# Editing a minibinder against an Arthrobacter NTF2 family protein

The target was a nuclear transport factor 2 (NTF2) family protein from Arthrobacter.

Target sequence: MTHSPTGTAAAPRTASAAGAAADSDIELIRRLTHEYVSALDGGRLDDLLALFTEDGVWDGTGWGIPAVQGTAALREFFTSTMASNRGTCHLVLNHIIDVDGDAAKGTAYFHAFGRRLDGSLQDSLGLYSDSFARTARGWKFARRSVSGLLTPPAAD

Starting binder sequence: SKELEARFHKLWRELYSIMWDIYFGNKNYEKMEKKLEKLEKEVKELLKEAEEKLDPNDPEVKKLLKDIRENLERVKRVLAFVRRQMQ

The two are predicted to dock like this:
């Protein structure tokens, strides 16, 4: 009887090599999500835009905020928040990332803070639901969708 | 045409600013509603002026009108969301 709890046999070695590549992709994608919040909170607009595919989408429809698509619209969108706050801070955590070839999906919790120009502090808790694409320049967001965490579910 | 386009981009950024307020947890829905009602009126006035003054056969004008109409629909959706939060 051979019930070794490893994925290191010959076919499992091919599966292990695929698993190791997927694990590396998960770490690269997690870094991408950290780069997003670093660039956004750091006011580094071009760095932030470079993290999206050219037709990428920021999708706030789960929170009543219409979707924003494409580099030009995203530039205007992110510029508006950088101009309307003295500073922002995003904490992202609880990542679940699943890679499927050149595509990936992920979820993460976020806690977002905005210091208004008058000095008051706003904050929100939400869920990012993300689609990613592998490109010649690395993994990028194809879509970042936002929804609430502490909001009761719809009546049905 | 350049003036109308500049006015449109200002209104477009105003909408985005309100969308970010919602994202960051601003709960002052009464103030947002007033801003959105004013914004809806301003976008409607801009659309009417553009339709009256610009050549509808010019492809750049067609694109501008399409963009203004889409922005108006987005303003309406955000306004409806804000009103639901106030109920």
């Amino acid at each position: 009887m051979t019930h070794s709890p490893t994925g290191t046999a010959a076919a499992p070695r091919t599966a292990s090599a695929a698993g190791a590549a997927a694990d590396s992709d998960i770490e690269l994608i997690r870094r991408l999500t950290h780069e997003y919040v670093s660039a956004l909170d750091g006011g580094r607009l071009d760095d932030l835009l470079a993290l999206f595919t050219e037709d990428g989408v920021w999708d706030g429809t789960g929170w009543g905020i219409p979707a924003v698509q494409g580099t030009a619209a995203l530039r205007e969108f992110f510029t508006s928040t950088m101009a309307s706050n003295r500073g922002t801070c995003h904490l992202v955590l609880n990542h679940i990332i699943d890679v499927d070839g050149d595509a990936a999906k992920g979820t993460a919790y976020f806690h977002a803070f905005g210091r208004r120009l008058d000095g008051s502090l706003q904050d929100s808790l939400g869920l990012y639901s993300d689609s990613f694409a592998r490109t010649a320049r690395g993994w990028k967001f194809a879509r970042r969708s936002v929804s609430g965490l502490l909001t009761p579910p719809a009546a049905d | 045409s350049k003036e109308l386009e500049a006015r449109f981009h200002k209104l477009w950024r105003e909408l985005y600013s309100i969308m970010w307020d919602i994202y960051f947890g601003n709960k002052n829905y009464e103030k947002m509603e007033k801003k959105l009602e004013k914004l809806e009126k301003e976008v409607k006035e801009l659309l009417k002026e553009a339709e009256e003054k610009l050549d509808p056969n010019d492809p750049e004008v067609k694109k501008l009108l399409k963009d203004i109409r889409e922005n108006l629909e987005r303003v309406k959706r955000v306004l409806a969301f804000v009103r639901r939060q106030m109920q």

All structures and outcomes here were predicted by computation, and none was tested in an experiment.

## Round 1: F81Q

We began in the binder's third helix with F81Q, and predicted affinity fell sharply. Phe81 had rested against the target's Trp63 and Gly64, whereas the glutamine variant could not be placed reliably on the target. A flexible, polar amide was probably a poor substitute for a flat, nonpolar ring beside a tryptophan. The starting design remained the incumbent, our best so far.

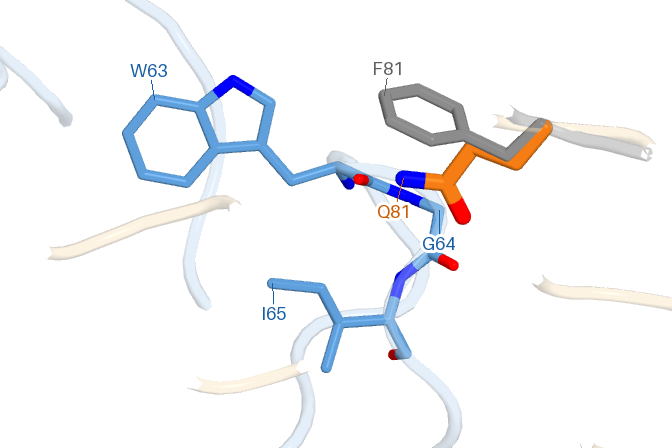
F81Q overlaid on the earlier pose, with the old side chain in gray, the new one in orange and target Trp63, Gly64 and Ile65 in blue. Each close-up shows one of several predicted models, with close polar atoms joined by dashes; the text counts only contacts that most of the models share.

## Round 2: Y16F

With Y16F, in the binder's first helix, computed binding went far down. Tyr16 had lain against the target's Val68, Glu76 and Phe77, and without its hydroxyl no convincing complex emerged. That hydroxyl may have suited the partly polar surroundings of Glu76, but it had shown no hydrogen bond to the target, so the contacts did not explain so large a loss. Tyr16 stayed.

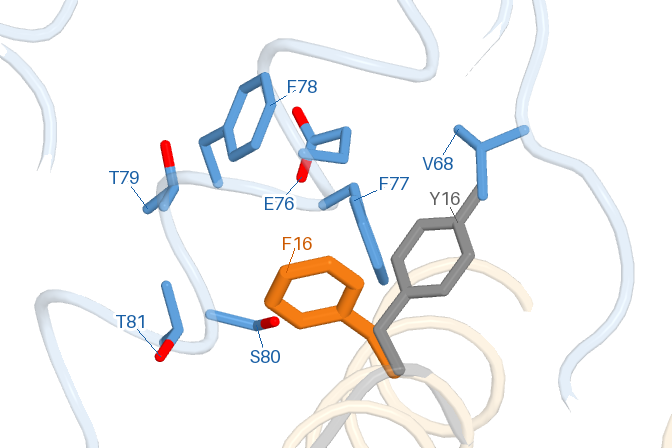
Y16F overlaid on the earlier pose, near target residues including Val68, Glu76 and Phe77.

## Round 3: W12R

Next came W12R, one turn earlier in the same helix, and predicted affinity rose. Trp12 had leaned on the target's small Ala73; Arg12 instead formed a salt bridge with the target's Glu76. Elsewhere, binder Arg74 gained a hydrogen bond to the backbone of target Ala67, and binder Tyr23 lost touch with target Val146. Pairing with a nearby negative charge was apparently worth more than laying a large ring on an alanine. This variant became the incumbent.

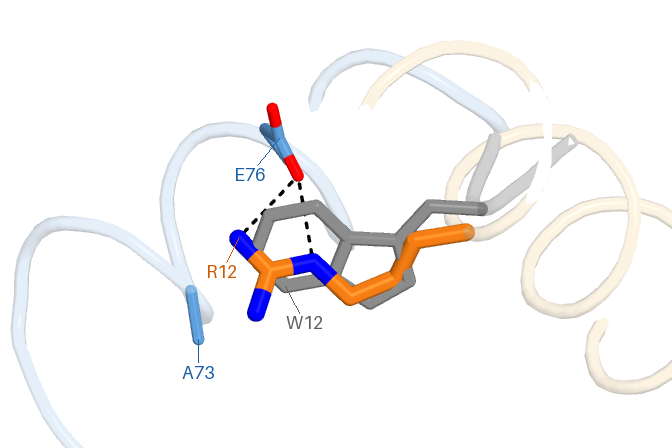
W12R beside the target's Ala73 and Glu76.

## Round 4: R74V and F81H

The third helix took two edits, R74V and F81H, and the predicted effect was negative. Val74 kept the contact with target Pro66 but could not make arginine's hydrogen bond to the Ala67 backbone. His81 still met target Gly64 but, unlike phenylalanine, no longer engaged Trp63. Binder Tyr23 regained target Val146. Either loss could have mattered, and we could not separate the two edits. Neither was kept.

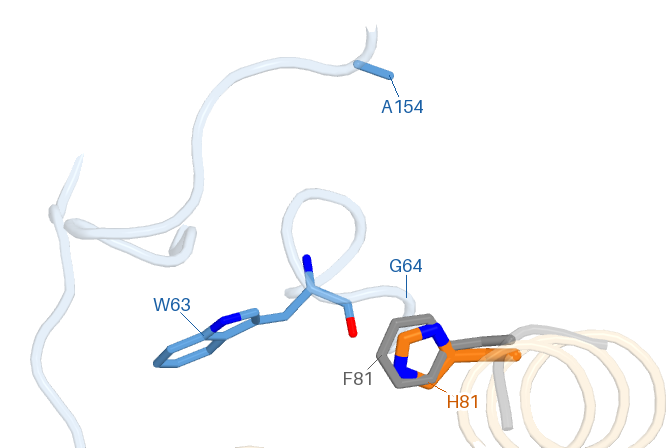
F81H with target Trp63, Gly64 and Ala154.

## Round 5: H9N and F81Q

When H9N, in the first helix, was paired with F81Q, predicted affinity fell a long way. His9 had hydrogen-bonded to target Glu76, and Phe81 had covered target Trp63 and Gly64; the variant's position was too uncertain to assign new contacts. Recall that F81Q alone had done similar damage in round 1. It may have sufficed again, so we learned little about Asn9. The incumbent stood.

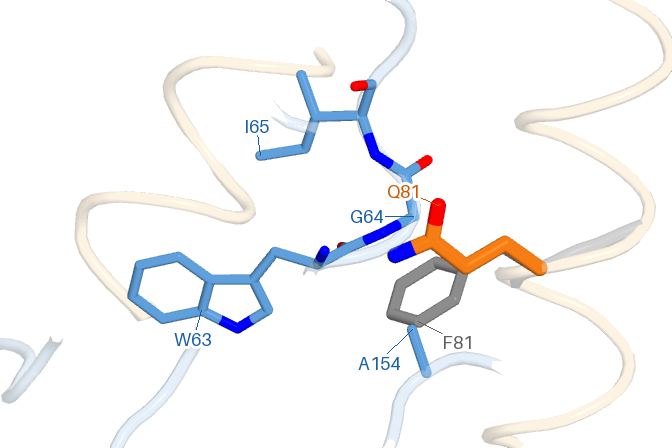
F81Q laid onto the earlier pose, alongside target Trp63, Gly64, Ile65 and Ala154.

## Round 6: I22V

I22V trimmed a single carbon from a side chain late in the first helix, and computed binding went down steeply. Ile22 had made a hydrophobic contact with the target's Ile65, while the valine variant found no dependable arrangement on the target. Both residues are branched and nonpolar, which suggested that exact reach or shape mattered here. Isoleucine was retained.

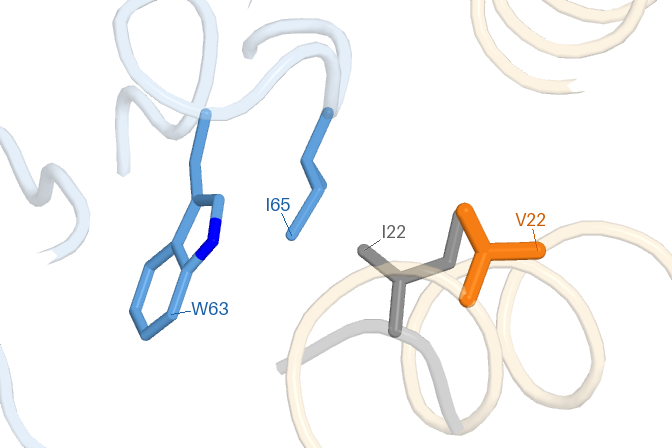
I22V superimposed on the earlier pose, next to target Trp63 and Ile65.

## Round 7: Y16T and D21R

Y16T and D21R, both in the first helix, had a strongly negative predicted effect. Tyr16 had spanned target Val68, Glu76 and Phe77, and Asp21 had formed a salt bridge with target Arg116. There was no trustworthy model of the new complex, but chemistry offered two suspects: threonine is much smaller than tyrosine, and Arg21 would put a positive charge near another arginine. Their shares of the loss were unknown, and both were dropped.

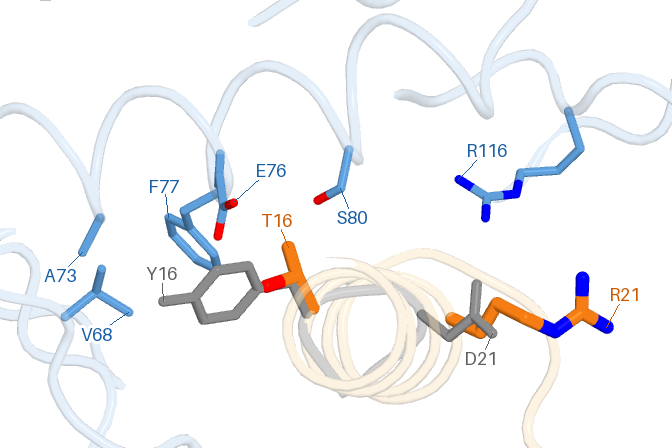
Y16T and D21R on the earlier pose, with target Val68, Ala73, Glu76, Phe77, Ser80 and Arg116.

## Round 8: R77M

Back in the third helix, R77M sent computed binding up. The binder's Arg77 had made no consistent contact with the target, whereas Met77 settled against target Pro66. A flexible, nonpolar side chain plausibly suited the proline ring better than a charged one. The gain came even though binder Arg13 lost a salt bridge to target Glu76. The incumbent now carried W12R and R77M.

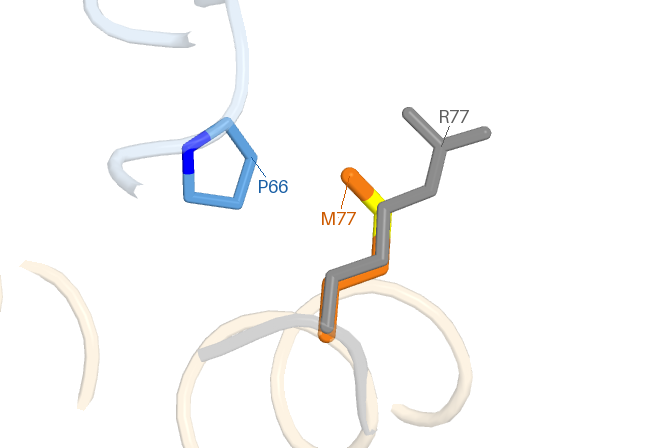
R77M beside the target's Pro66.

## Round 9: F24Y

F24Y, at the end of the first helix, left predicted affinity about where it was. Like phenylalanine, Tyr24 nestled among target Thr88, His90, Ala112, Phe113 and Gly114, with its backbone hydrogen-bonded to that of Asp123. Target Ser80 gained a hydrogen bond with binder Trp20 and lost one with the backbone of binder Ser17. The site seemed to tolerate the hydroxyl without rewarding it, and the incumbent kept Phe24.

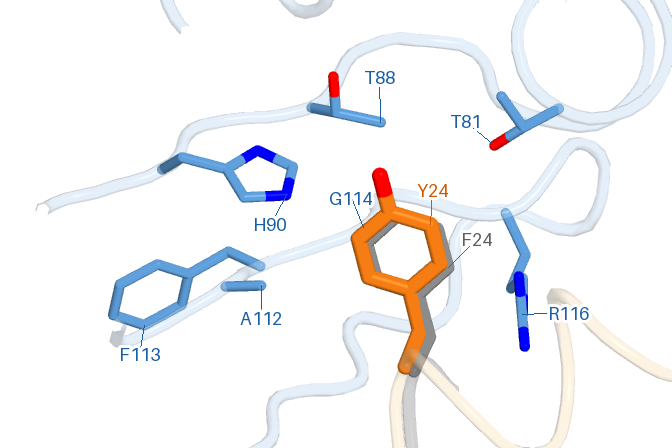
F24Y among target residues including Thr88, His90, Ala112, Phe113 and Gly114.

## Round 10: I22L and V78Q

Combining I22L in the first helix with V78Q in the third made predicted affinity fall heavily. Ile22 and Val78 had touched neighboring target residues, Ile65 and Pro66 respectively, and the variant had no well-defined binding position. Leucine changed the branching at one hydrophobic contact, and glutamine brought a polar group to the other. Either or both could have been responsible, and neither went forward.

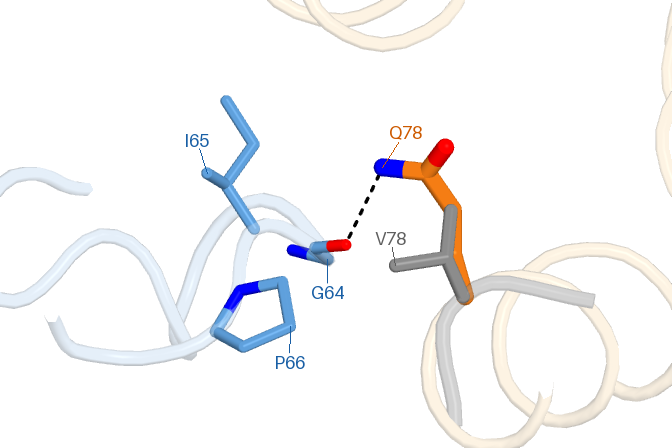
V78Q with the target's Gly64, Ile65 and Pro66.

## Round 11: N26H

For N26H, in the loop after the first helix, the predicted effect was roughly neutral. Asn26 had touched target Gln122. His26 kept that contact and also lay against target Arg116, forming a hydrogen bond to it, while binder Trp20 lost its packing against target Ser80. Notice that a new hydrogen bond did not guarantee a gain; it may merely have replaced bonds to water. Asn26 remained.

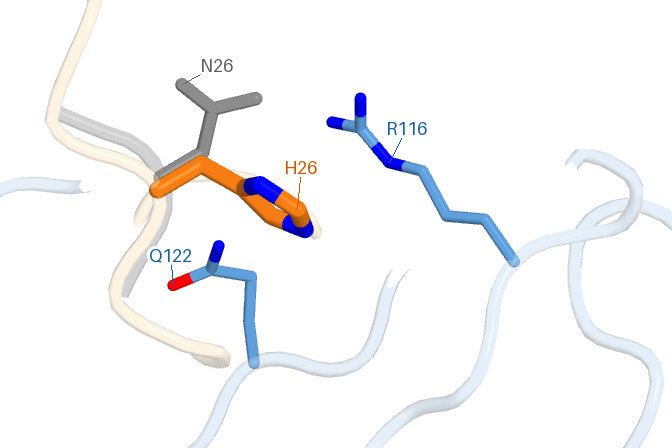
N26H near target Arg116 and Gln122.

## Round 12: I22W

We returned to binder position 22 with I22W, and computed binding went sharply down. Where isoleucine had fitted against target Ile65, tryptophan gave no reliable picture of the complex. Its bulky rings may have crowded the site. With the smaller valine also costly in round 6, the position appeared to need a particular size and shape as well as a nonpolar surface. The incumbent was unchanged.

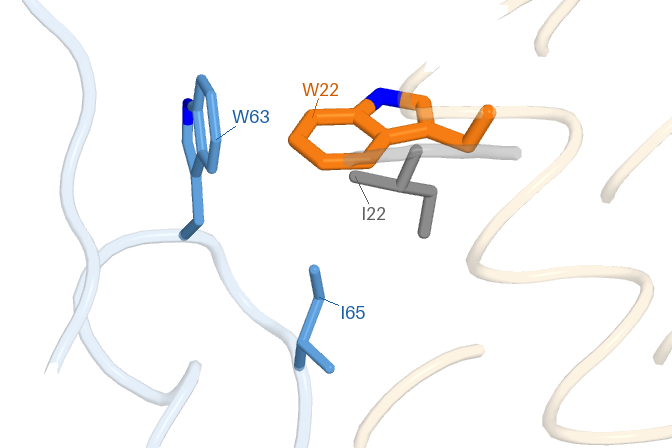
I22W overlaid on the earlier pose, with target Trp63 and Ile65.

## Round 13: V78S

V78S, in the third helix, brought a large fall in predicted affinity. Val78 had pressed against target Pro66; Ser78 instead hydrogen-bonded to the backbone of target Gly64. Over on the first helix, His9 lost both its hydrogen bond and its packing with target Glu76, and Ser17 lost its backbone hydrogen bond to target Ser80. The polar contact seemed a poor trade for nonpolar packing that may have helped seat the whole binder. Val78 was kept.

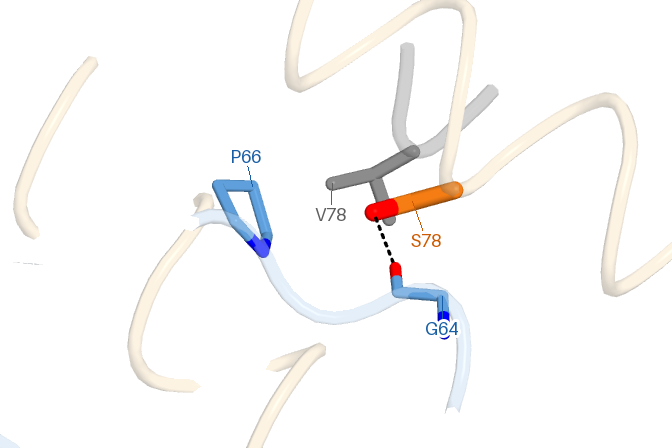
V78S next to target Gly64 and Pro66.

## Round 14: F24V

The predicted effect of F24V, in the first helix, was large and negative. Val24 preserved the backbone hydrogen bond with target Asp123 but lost the ring's contacts with Thr88, His90, Ala112, Phe113 and Gly114. Binder Trp20 picked up target Leu40 while losing Trp58 and its hydrogen bond to the Phe77 backbone, and binder Ser17 lost its bond to target Ser80. Since tyrosine had been tolerated, this pocket probably needed a large ring to fill it. Phe24 stayed.

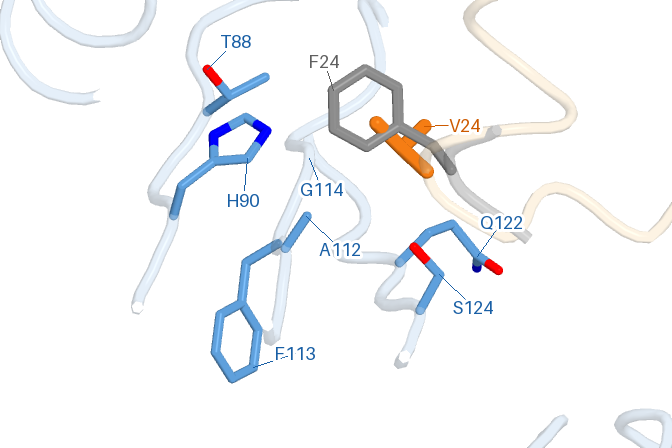
F24V amid target Thr88, His90, Ala112, Phe113, Gly114, Gln122 and Ser124.

## Round 15: S17M and R74D

With S17M in the first helix and R74D in the third, predicted affinity rose. The Ser17 backbone had hydrogen-bonded to target Ser80, whereas Met17 only grazed Ser80 and Ser84. Asp74 stayed against target Pro66 but lacked arginine's bond to the Ala67 backbone. Those local changes did not explain the gain.

Elsewhere, binder Arg12 reached target Ala73, Arg13 recovered its salt bridge with target Glu76, and Trp20 hydrogen-bonded to target Ser80, although binder Met19 and Trp20 lost contact with target Ile65 and Trp58 respectively. The first helix may have settled more favorably, but neither edit could be credited alone. Both joined the incumbent.

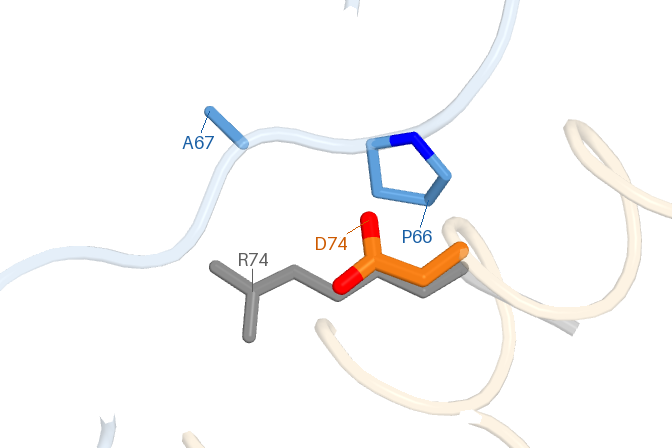
R74D beside target Pro66 and Ala67.

## Round 16: M77Y

After M77Y, in the third helix, computed binding held about level. Met77 had by now been lying along target Gly64, Ile65 and Pro66, and Tyr77 exchanged Ile65 for Thr61. Binder Met19, Trp20 and Tyr23 regained target Ile65, Trp58 and Val146 respectively, while binder Arg13 lost its packing and salt bridge with target Glu76, and Phe81 lost target Ile65. Gains and losses apparently balanced, so Met77 remained.

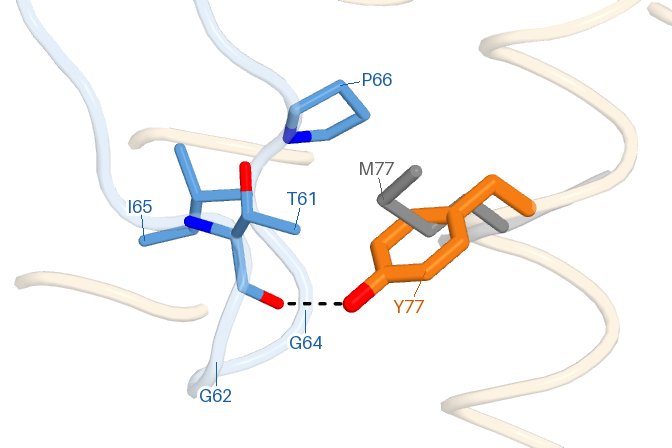
M77Y with target Thr61, Gly62, Gly64, Ile65 and Pro66.

## What the predictions favored

The best design overall came from round 15 and carried W12R, S17M, R74D and R77M. Its predicted affinity was far above that of the start, and its interface was modelled with confidence.

Final binder sequence: SKELEARFHKLRRELYMIMWDIYFGNKNYEKMEKKLEKLEKEVKELLKEAEEKLDPNDPEVKKLLKDIRENLEDVKMVLAFVRRQMQ

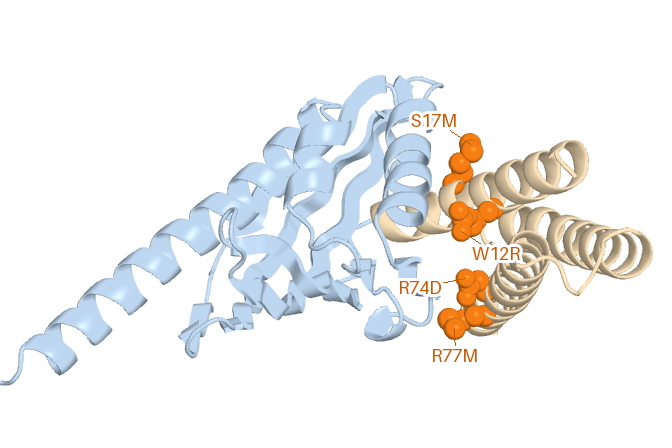
The whole final complex, with the target in pale blue, the binder in pale orange and side chains that differ from the start as orange spheres.

So what did this target want? On the binder's first helix, the predictions favored an aromatic face, with tyrosine at 16 and phenylalanine or tyrosine at 24. Trp20 and Tyr23 were never edited, but both packed extensively and made hydrogen bonds. Around that face sat complementary charges: Arg12 and Arg13 for target Glu76, and Asp21 for target Arg116, though only Arg12 was tested alone.

Along the target's stretch from Trp63 to Pro66, the predictions favored nonpolar packing from the binder: methionine or tyrosine at 77, valine at 78 and phenylalanine at 81. Isoleucine was preferred at 22, although it was not among the final model's contacts. Met17 and Asp74 were supported only as a pair.

The changes to avoid, by these predictions, were polar replacements at binder positions 78 and 81, a smaller or much larger residue at 22, and removal of the hydroxyl at 16 or the ring at 24.